Researcher: What surface does this nanobody cover?

Modeller: A largely helical patch, with adjoining loops, on a DUF2795 domain-containing protein from Pseudonocardia. Nothing here is assayed; all structures and effects on binding are model predictions.

Researcher: The target sequence is: MPEPSEGGRARRSVDRAPRSLHERLVDVLCDVRYPAERWEIIAGAAARGADRVTAYRLARLPYRTYPDLDAVLAGVFAAQPAMPTMPTMPTMPRPGRAGS

The starting nanobody is: QVQLQESGGGLVQAGGSLRLSCAASGYTVSTAGTGWYRQAPGKEREFVAAILDDGGTDYADSVKGRFTISRDNAKNTVYLQMNSLKPEDTAVYYCAALVFRSDRLSVYWGQGTQVTVSS

A model of the two together, with the target as the first chain:
Amino acid sequence: MPEPSEGGRARRSVDRAPRSLHERLVDVLCDVRYPAERWEIIAGAAARGADRVTAYRLARLPYRTYPDLDAVLAGVFAAQPAMPTMPTMPTMPRPGRAGS
Amino acid sequence: QVQLQESGGGLVQAGGSLRLSCAASGYTVSTAGTGWYRQAPGKEREFVAAILDDGGTDYADSVKGRFTISRDNAKNTVYLQMNSLKPEDTAVYYCAALVFRSDRLSVYWGQGTQVTVSS
Repeated sequence: MPEPSEGGRARRSVDRAPRSLHERLVDVLCDVRYPAERWEIIAGAAARGADRVTAYRLARLPYRTYPDLDAVLAGVFAAQPAMPTMPTMPTMPRPGRAGS
Repeated sequence: QVQLQESGGGLVQAGGSLRLSCAASGYTVSTAGTGWYRQAPGKEREFVAAILDDGGTDYADSVKGRFTISRDNAKNTVYLQMNSLKPEDTAVYYCAALVFRSDRLSVYWGQGTQVTVSS
């Protein structure tokens, strides 16, 4: 997102400059109608030729109804992989678990 | 070549049930997304239900609790069990697949099957 950099005229790179994930998401989701379910978002991206990375990030969205594009973008970036953490969630609370 | 063949449509009375089938070829349903859309006369096509490769499911609000999507990996087939049918469910139902081809996610469509729910 090159919003804060206004310095000088951006030189057109050779037509193939990589776009940010945000820019790619806006592009592939531009035809999605809201409210939308997760599948509808992914299918809309597919109709515009979403690449593997973009599709993978959309597949991580929580299962819910999305009211608009901003909610989708918030969901994608809130679900960013921080690092692989493995544990399946325990099904029971475990107060005072030693693990440290 | 991805191909999708719907079956199981027909005429049913309100309150009844139908099960739609989508037999897939050219991809494996367990490694891709498969779902259902419907289109009533004079209306836009709308999402109904989908199952993705991880087994997660999505439903439109209008069908939650009444419709269930499932798959049979051995038959490479996705099902839509439709219970408590209403006249408003009358539409052509289309199977759709999300499949990677050439590093892009593509959408493929079946030809549709008619579901008619009478009062």

How do they meet?

Modeller: The binder's Tyr37, Phe47, Ala50, Leu52, Asp58 and Leu98 surround target Trp39. Further along CDR3, Phe100, Leu105 and Val107 cover a stretch from target Ala46 to Ala55.

Researcher: The first trial is D58M, in CDR2. What happens?

Modeller: It ranks lower. Binder Asp58 forms a salt bridge with target Arg38 and a hydrogen bond to the backbone of target Trp39. Methionine's side chain can replace neither, which may be why the variant has no reliable placement.

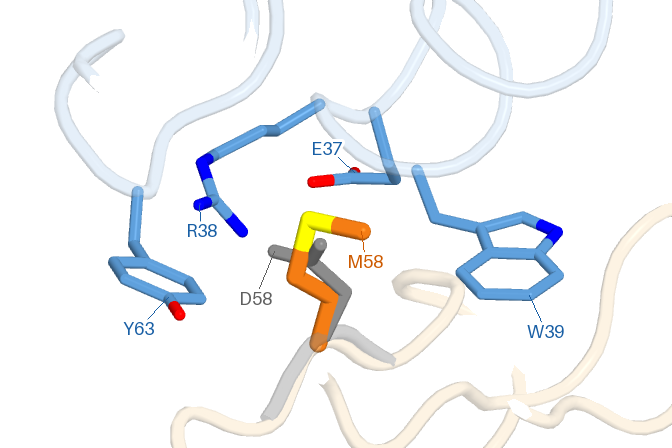
D58M overlaid on the earlier pose, with the old side chain gray, the new one orange, and target Glu37, Arg38, Trp39 and Tyr63 blue. These views use one predicted model apiece and draw its polar contacts as dashes; the text goes by what most predictions agree on, which may be fewer bonds.

Researcher: What about L98M, in CDR3?

Modeller: The modelled interaction gets weaker. Leucine nestles against target Trp39, Ile42 and Ala43, whereas with methionine the binding position is uncertain. A branched side chain probably fits this hydrophobic spot better than a longer, flexible one.

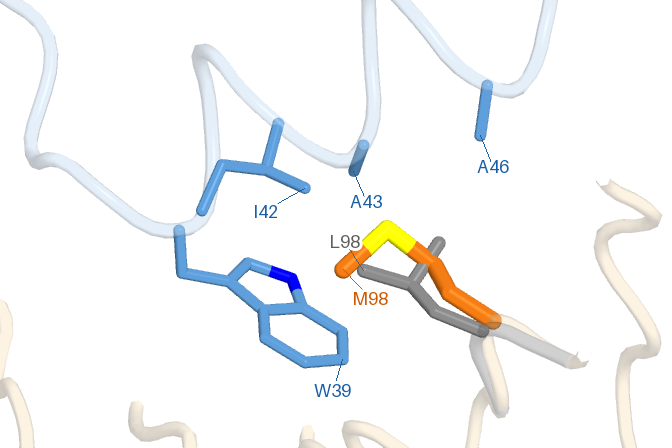
L98M overlaid on the earlier pose, with target Trp39, Ile42, Ala43 and Ala46.

Researcher: And L52Q, in CDR2?

Modeller: That is expected to reduce affinity. Binder Leu52 rests on target Trp39, and the glutamine variant cannot be placed with confidence. A neutral amide may give up hydrophobic contact without offering anything in return.

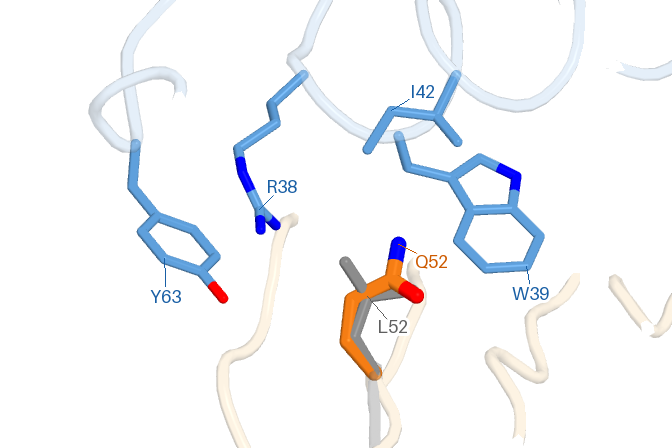
L52Q overlaid on the earlier pose, with target Arg38, Trp39, Ile42 and Tyr63.

Researcher: How does S106R, in CDR3, fare?

Modeller: It ranks far higher and becomes the best design so far. Serine and arginine alike only graze target Ala46, so direct contact doesn't explain the gain. Nearby, binder Arg104 now lies against target Asp51, suggesting an indirect effect on the loop.

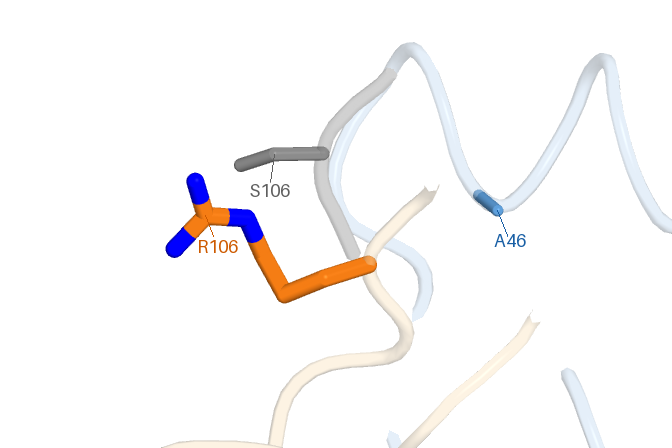
S106R with target Ala46.

Researcher: With Arg106 carried forward, what does D58E do?

Modeller: It is expected to be a much weaker binder. Aspartate reaches both target Arg38 and the Trp39 backbone, but glutamate yields no dependable arrangement. The charge is the same, so the extra length is the likely problem.

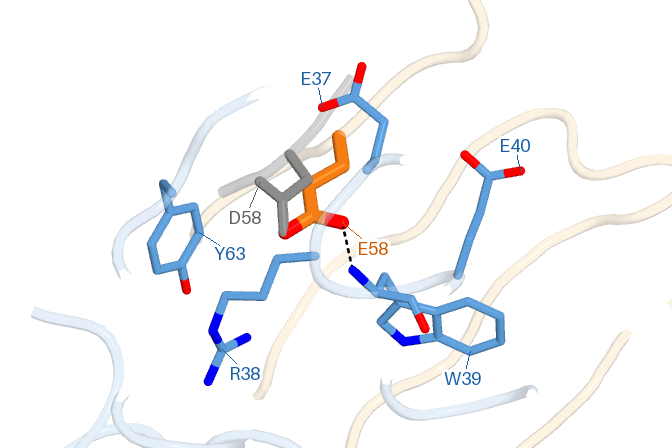
D58E with target Glu37, Arg38, Trp39, Glu40 and Tyr63.

Researcher: What about G56L, in CDR2?

Modeller: By the model, it is far less likely to bind. The backbone of binder Gly56 hydrogen-bonds to target Tyr63; with leucine, no convincing complex emerges. The loop may need glycine's small size or its unusual backbone freedom.

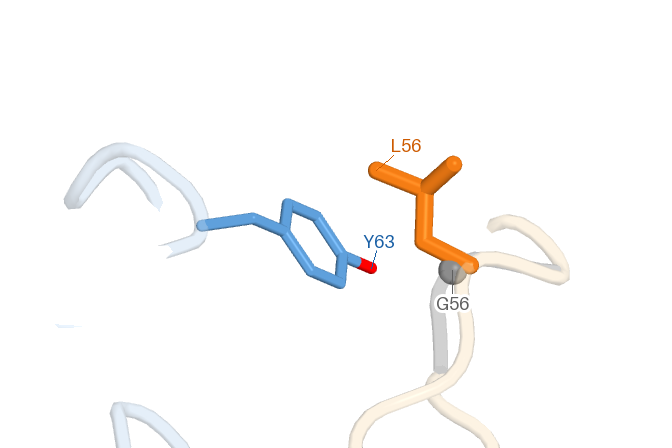
G56L overlaid on the earlier pose, with target Tyr63.

Researcher: And D53S, in the same loop?

Modeller: It ranks far lower. Binder Asp53 has no consistent partner, while serine brushes Pro90, Thr91 and Met92 in the target's tail. The binder shifts and its Asp58 loses the salt bridge to target Arg38, which may contribute to the drop.

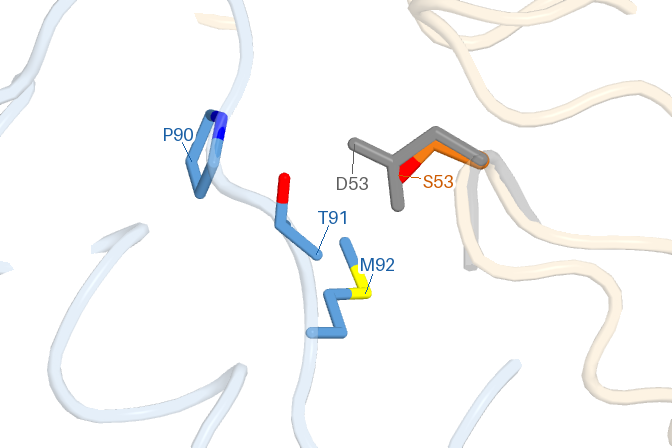
D53S with target Pro90, Thr91 and Met92, the old binder overlaid on the new pose.

Researcher: What does L52D give?

Modeller: The modelled interaction gets much stronger, making this the best design so far. Leucine simply lay against target Arg38 and Trp39, whereas aspartate forms a salt bridge with Arg38. Since glutamine ranked lower, the negative charge probably matters more than polarity alone. Binder Asp54 also settles against target Tyr63. In exchange, binder Asp58 loses its bridge to Arg38 and its contact with Tyr63, and binder Tyr37 loses its packing against Trp39.

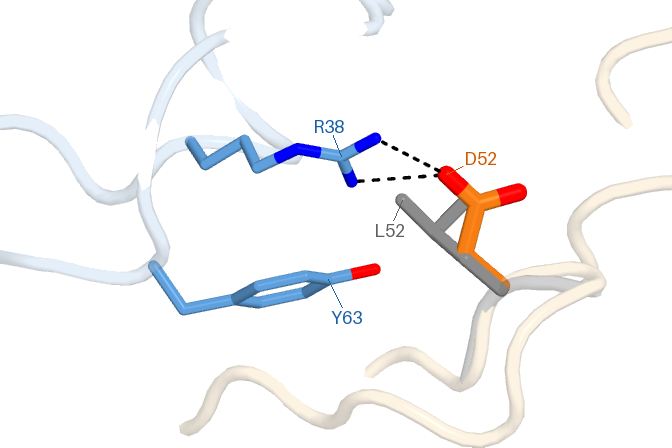
L52D with target Arg38 and Tyr63, the old binder overlaid on the new pose.

Researcher: Starting from S106R+L52D, what about G33S, in CDR1?

Modeller: It is expected to reduce affinity sharply. Glycine hardly reaches target Trp39, while serine hydrogen-bonds to it. However, binder Tyr37 trades its own hydrogen bond to Trp39 for packing, and binder Asp54 stops packing against target Tyr63. New hydrogen bonds from binder Asp52 to target Tyr63, and between the backbones of binder Asp103 and target Arg52, apparently don't compensate. Serine may be displacing a better partner for the tryptophan.

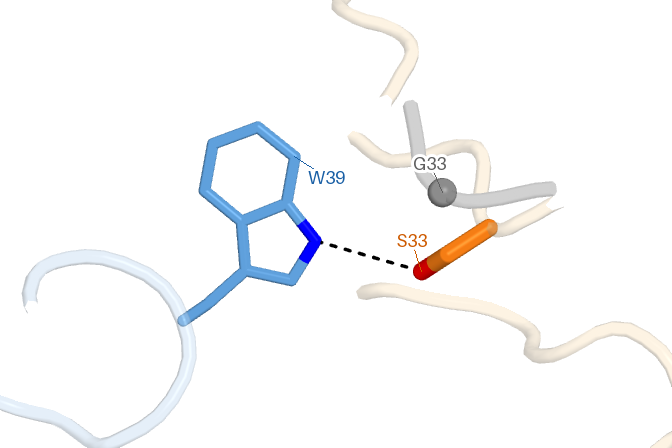
G33S with target Trp39.

Researcher: And T57L, in CDR2?

Modeller: It ranks about the same, so threonine stays. Either residue only skims target Tyr63, suggesting that this side chain contributes little to the interface.

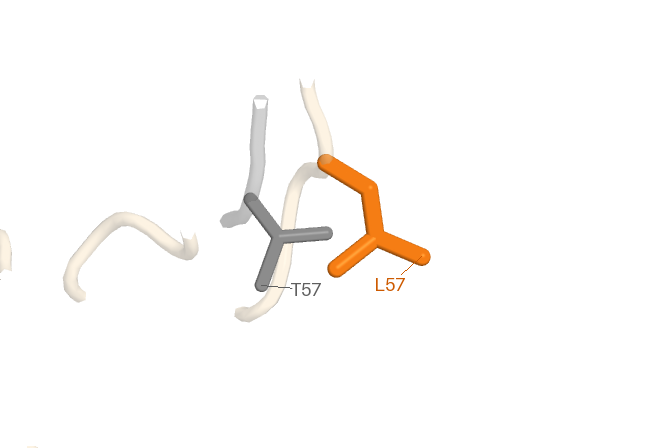
T57L, with no target residue near enough to draw.

Researcher: How does G56S compare?

Modeller: The modelled interaction gets much weaker. Serine presses against target Tyr63, which glycine only brushes in this design, but the binder moves. Its Asp54 loses both packing and hydrogen bonding with Tyr63, and its Tyr37 swaps the hydrogen bond to target Trp39 for packing. Taken with G56L, this suggests that even a small side chain disturbs the loop's fit.

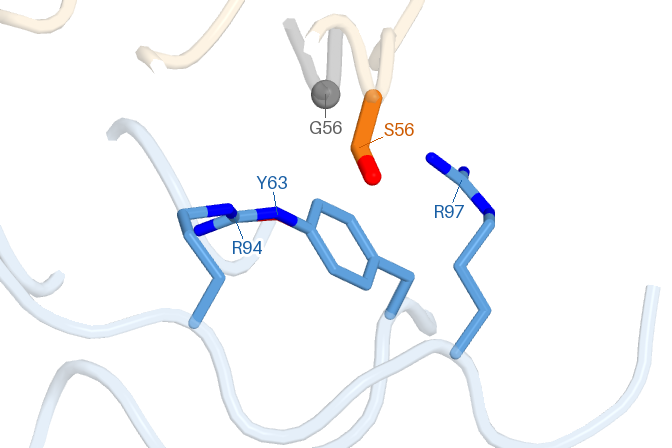
G56S with target Tyr63, Arg94 and Arg97.

Researcher: What happens with F100D, in CDR3?

Modeller: It is less likely to bind, by the model. Phenylalanine lies against target Arg52 and Ala55; aspartate instead meets target Arg97 in a shifted pose. Binder Arg104 leaves target Asp51, though binder Asp58 regains target Tyr63. The ring probably suits the nonpolar surface of the alanine and the arginine's stalk, so a nearby positive charge need not call for an acid.

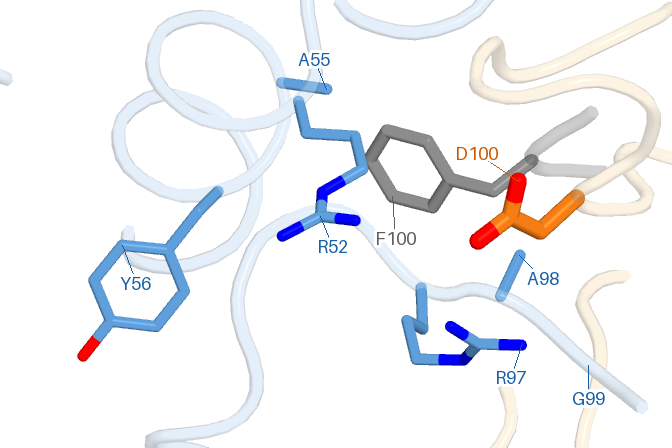
F100D with target Arg52, Ala55, Tyr56 and Arg97.

Researcher: And T31R, in CDR1?

Modeller: That variant ranks far lower. Threonine has no lasting contact, and arginine only grazes the target's tail from Thr88 to Thr91. The binder repositions, bringing its Asp58 against target Tyr63. That movement may be costly, but the contacts give no clear cause.

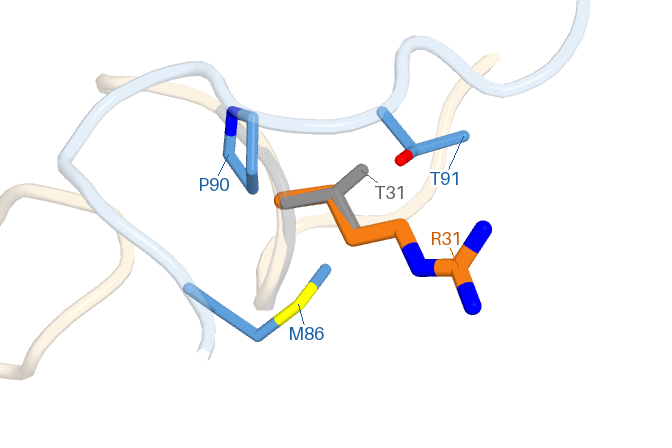
T31R with target Met86, Pro90 and Thr91, the old binder overlaid on the new pose.

Researcher: What about A50R, in CDR2?

Modeller: A much weaker binder is expected. Binder Ala50 sits directly against target Trp39, and with arginine the model finds no trustworthy fit. A long, charged side chain probably crowds the space the tryptophan occupies.

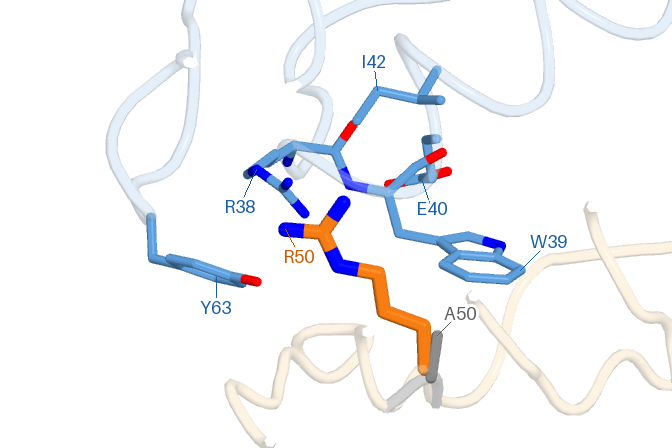
A50R overlaid on the earlier pose, with target Arg38, Trp39, Glu40, Ile42 and Tyr63.

Researcher: What does D53K do?

Modeller: It is expected to enhance affinity, and the change joins the best design so far. Neither aspartate nor lysine holds a steady target contact, so contacts don't explain it. Lysine might ease repulsion in a loop carrying Asp52 and Asp54. Removing the acid isn't always enough, since serine ranked far lower, although that was before Asp52 was present.

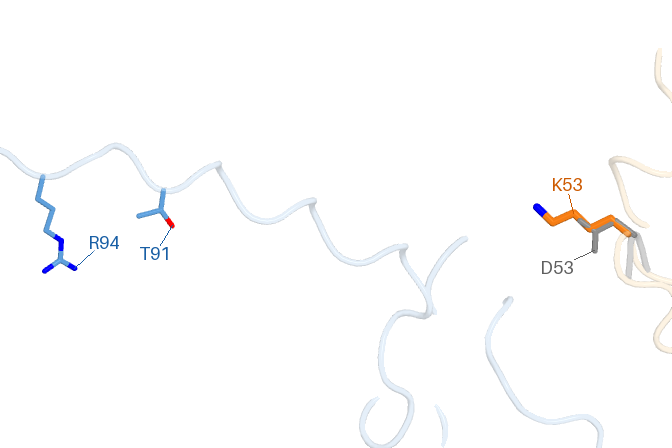
D53K with target Thr91 and Arg94.

Researcher: On S106R+L52D+D53K, how does G35L, in CDR1, fare?

Modeller: The model makes it far less likely to bind. Binder Gly35 lies just within reach of target Trp39, and leucine leaves the complex poorly defined. As at binder position 50, added bulk probably takes room the ring needs.

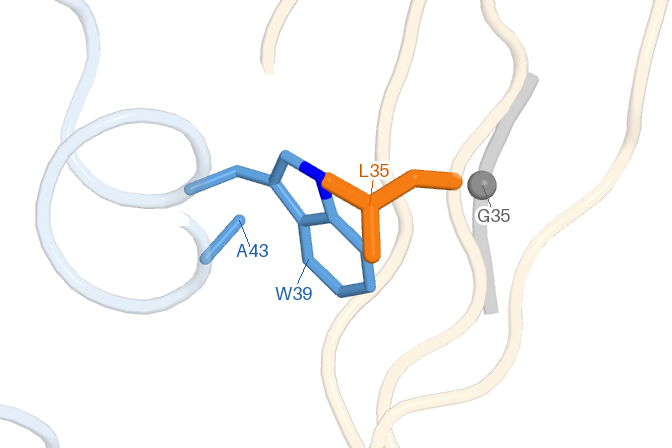
G35L overlaid on the earlier pose, with target Trp39 and Ala43.

Researcher: And D54V, in CDR2?

Modeller: The modelled interaction gets weaker. Aspartate both hydrogen-bonds to target Tyr63 and rests against it, while valine, with no polar side-chain group, scarcely meets it. Binder Asp52 picks up a hydrogen bond to Tyr63 and binder Asp58 recovers its bridge to target Arg38, apparently without making up the loss.

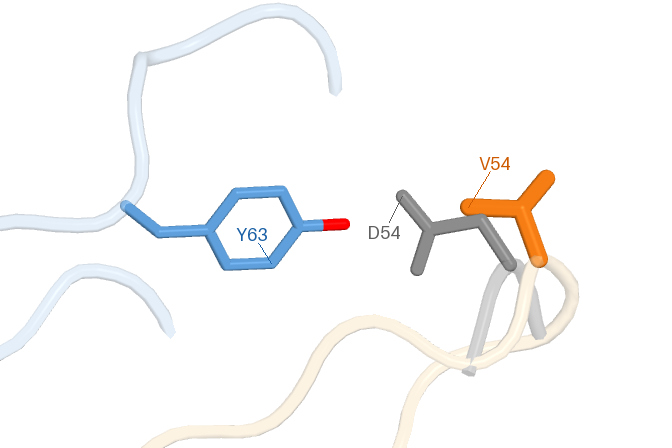
D54V with target Tyr63.

Researcher: Which design comes out best overall?

Modeller: L52D+D53K+S106R, which ranks far higher than the start and has a confidently predicted interface. Its sequence is: QVQLQESGGGLVQAGGSLRLSCAASGYTVSTAGTGWYRQAPGKEREFVAAIDKDGGTDYADSVKGRFTISRDNAKNTVYLQMNSLKPEDTAVYYCAALVFRSDRLRVYWGQGTQVTVSS

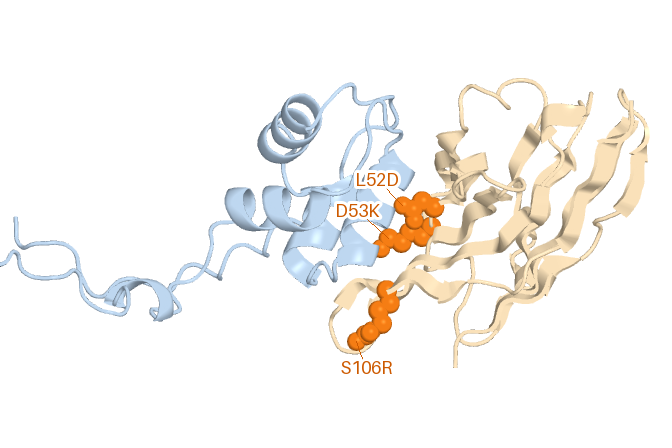
The final complex, with the target pale blue, the binder pale orange and the side chains that differ from the start as orange spheres.

Researcher: So what does this target want from a binder?

Modeller: The predictions favor a pocket for target Trp39, lined by binder Phe47 and branched Leu98, kept open by small Gly35 and Ala50, and with a hydrogen bond from Tyr37.

Beside it, they favor short acids in CDR2: Asp52 for target Arg38, Asp54 for target Tyr63, and Asp58 for the backbone of target Trp39. Binder Glu44 and Lys64 add salt bridges to target Arg33 and Glu37, respectively, though no trial tests them.

In CDR3, hydrophobic Phe100, Leu105 and Val107 cover the surface around target Ala46 and Ala55, while binder Asp103 pairs with target Arg52 and binder Arg104 rests on target Gly49 and Asp51. Lysine at binder position 53 and arginine at 106 are favored too, probably for indirect reasons.

The predictions argue against crowding the tryptophan, replacing binder Gly33 or Gly56, lengthening Asp58, or trading the Phe100 ring for an acid. Be wary of new contacts with the target's tail as well, since here they accompany a shifted pose and weaker predicted binding.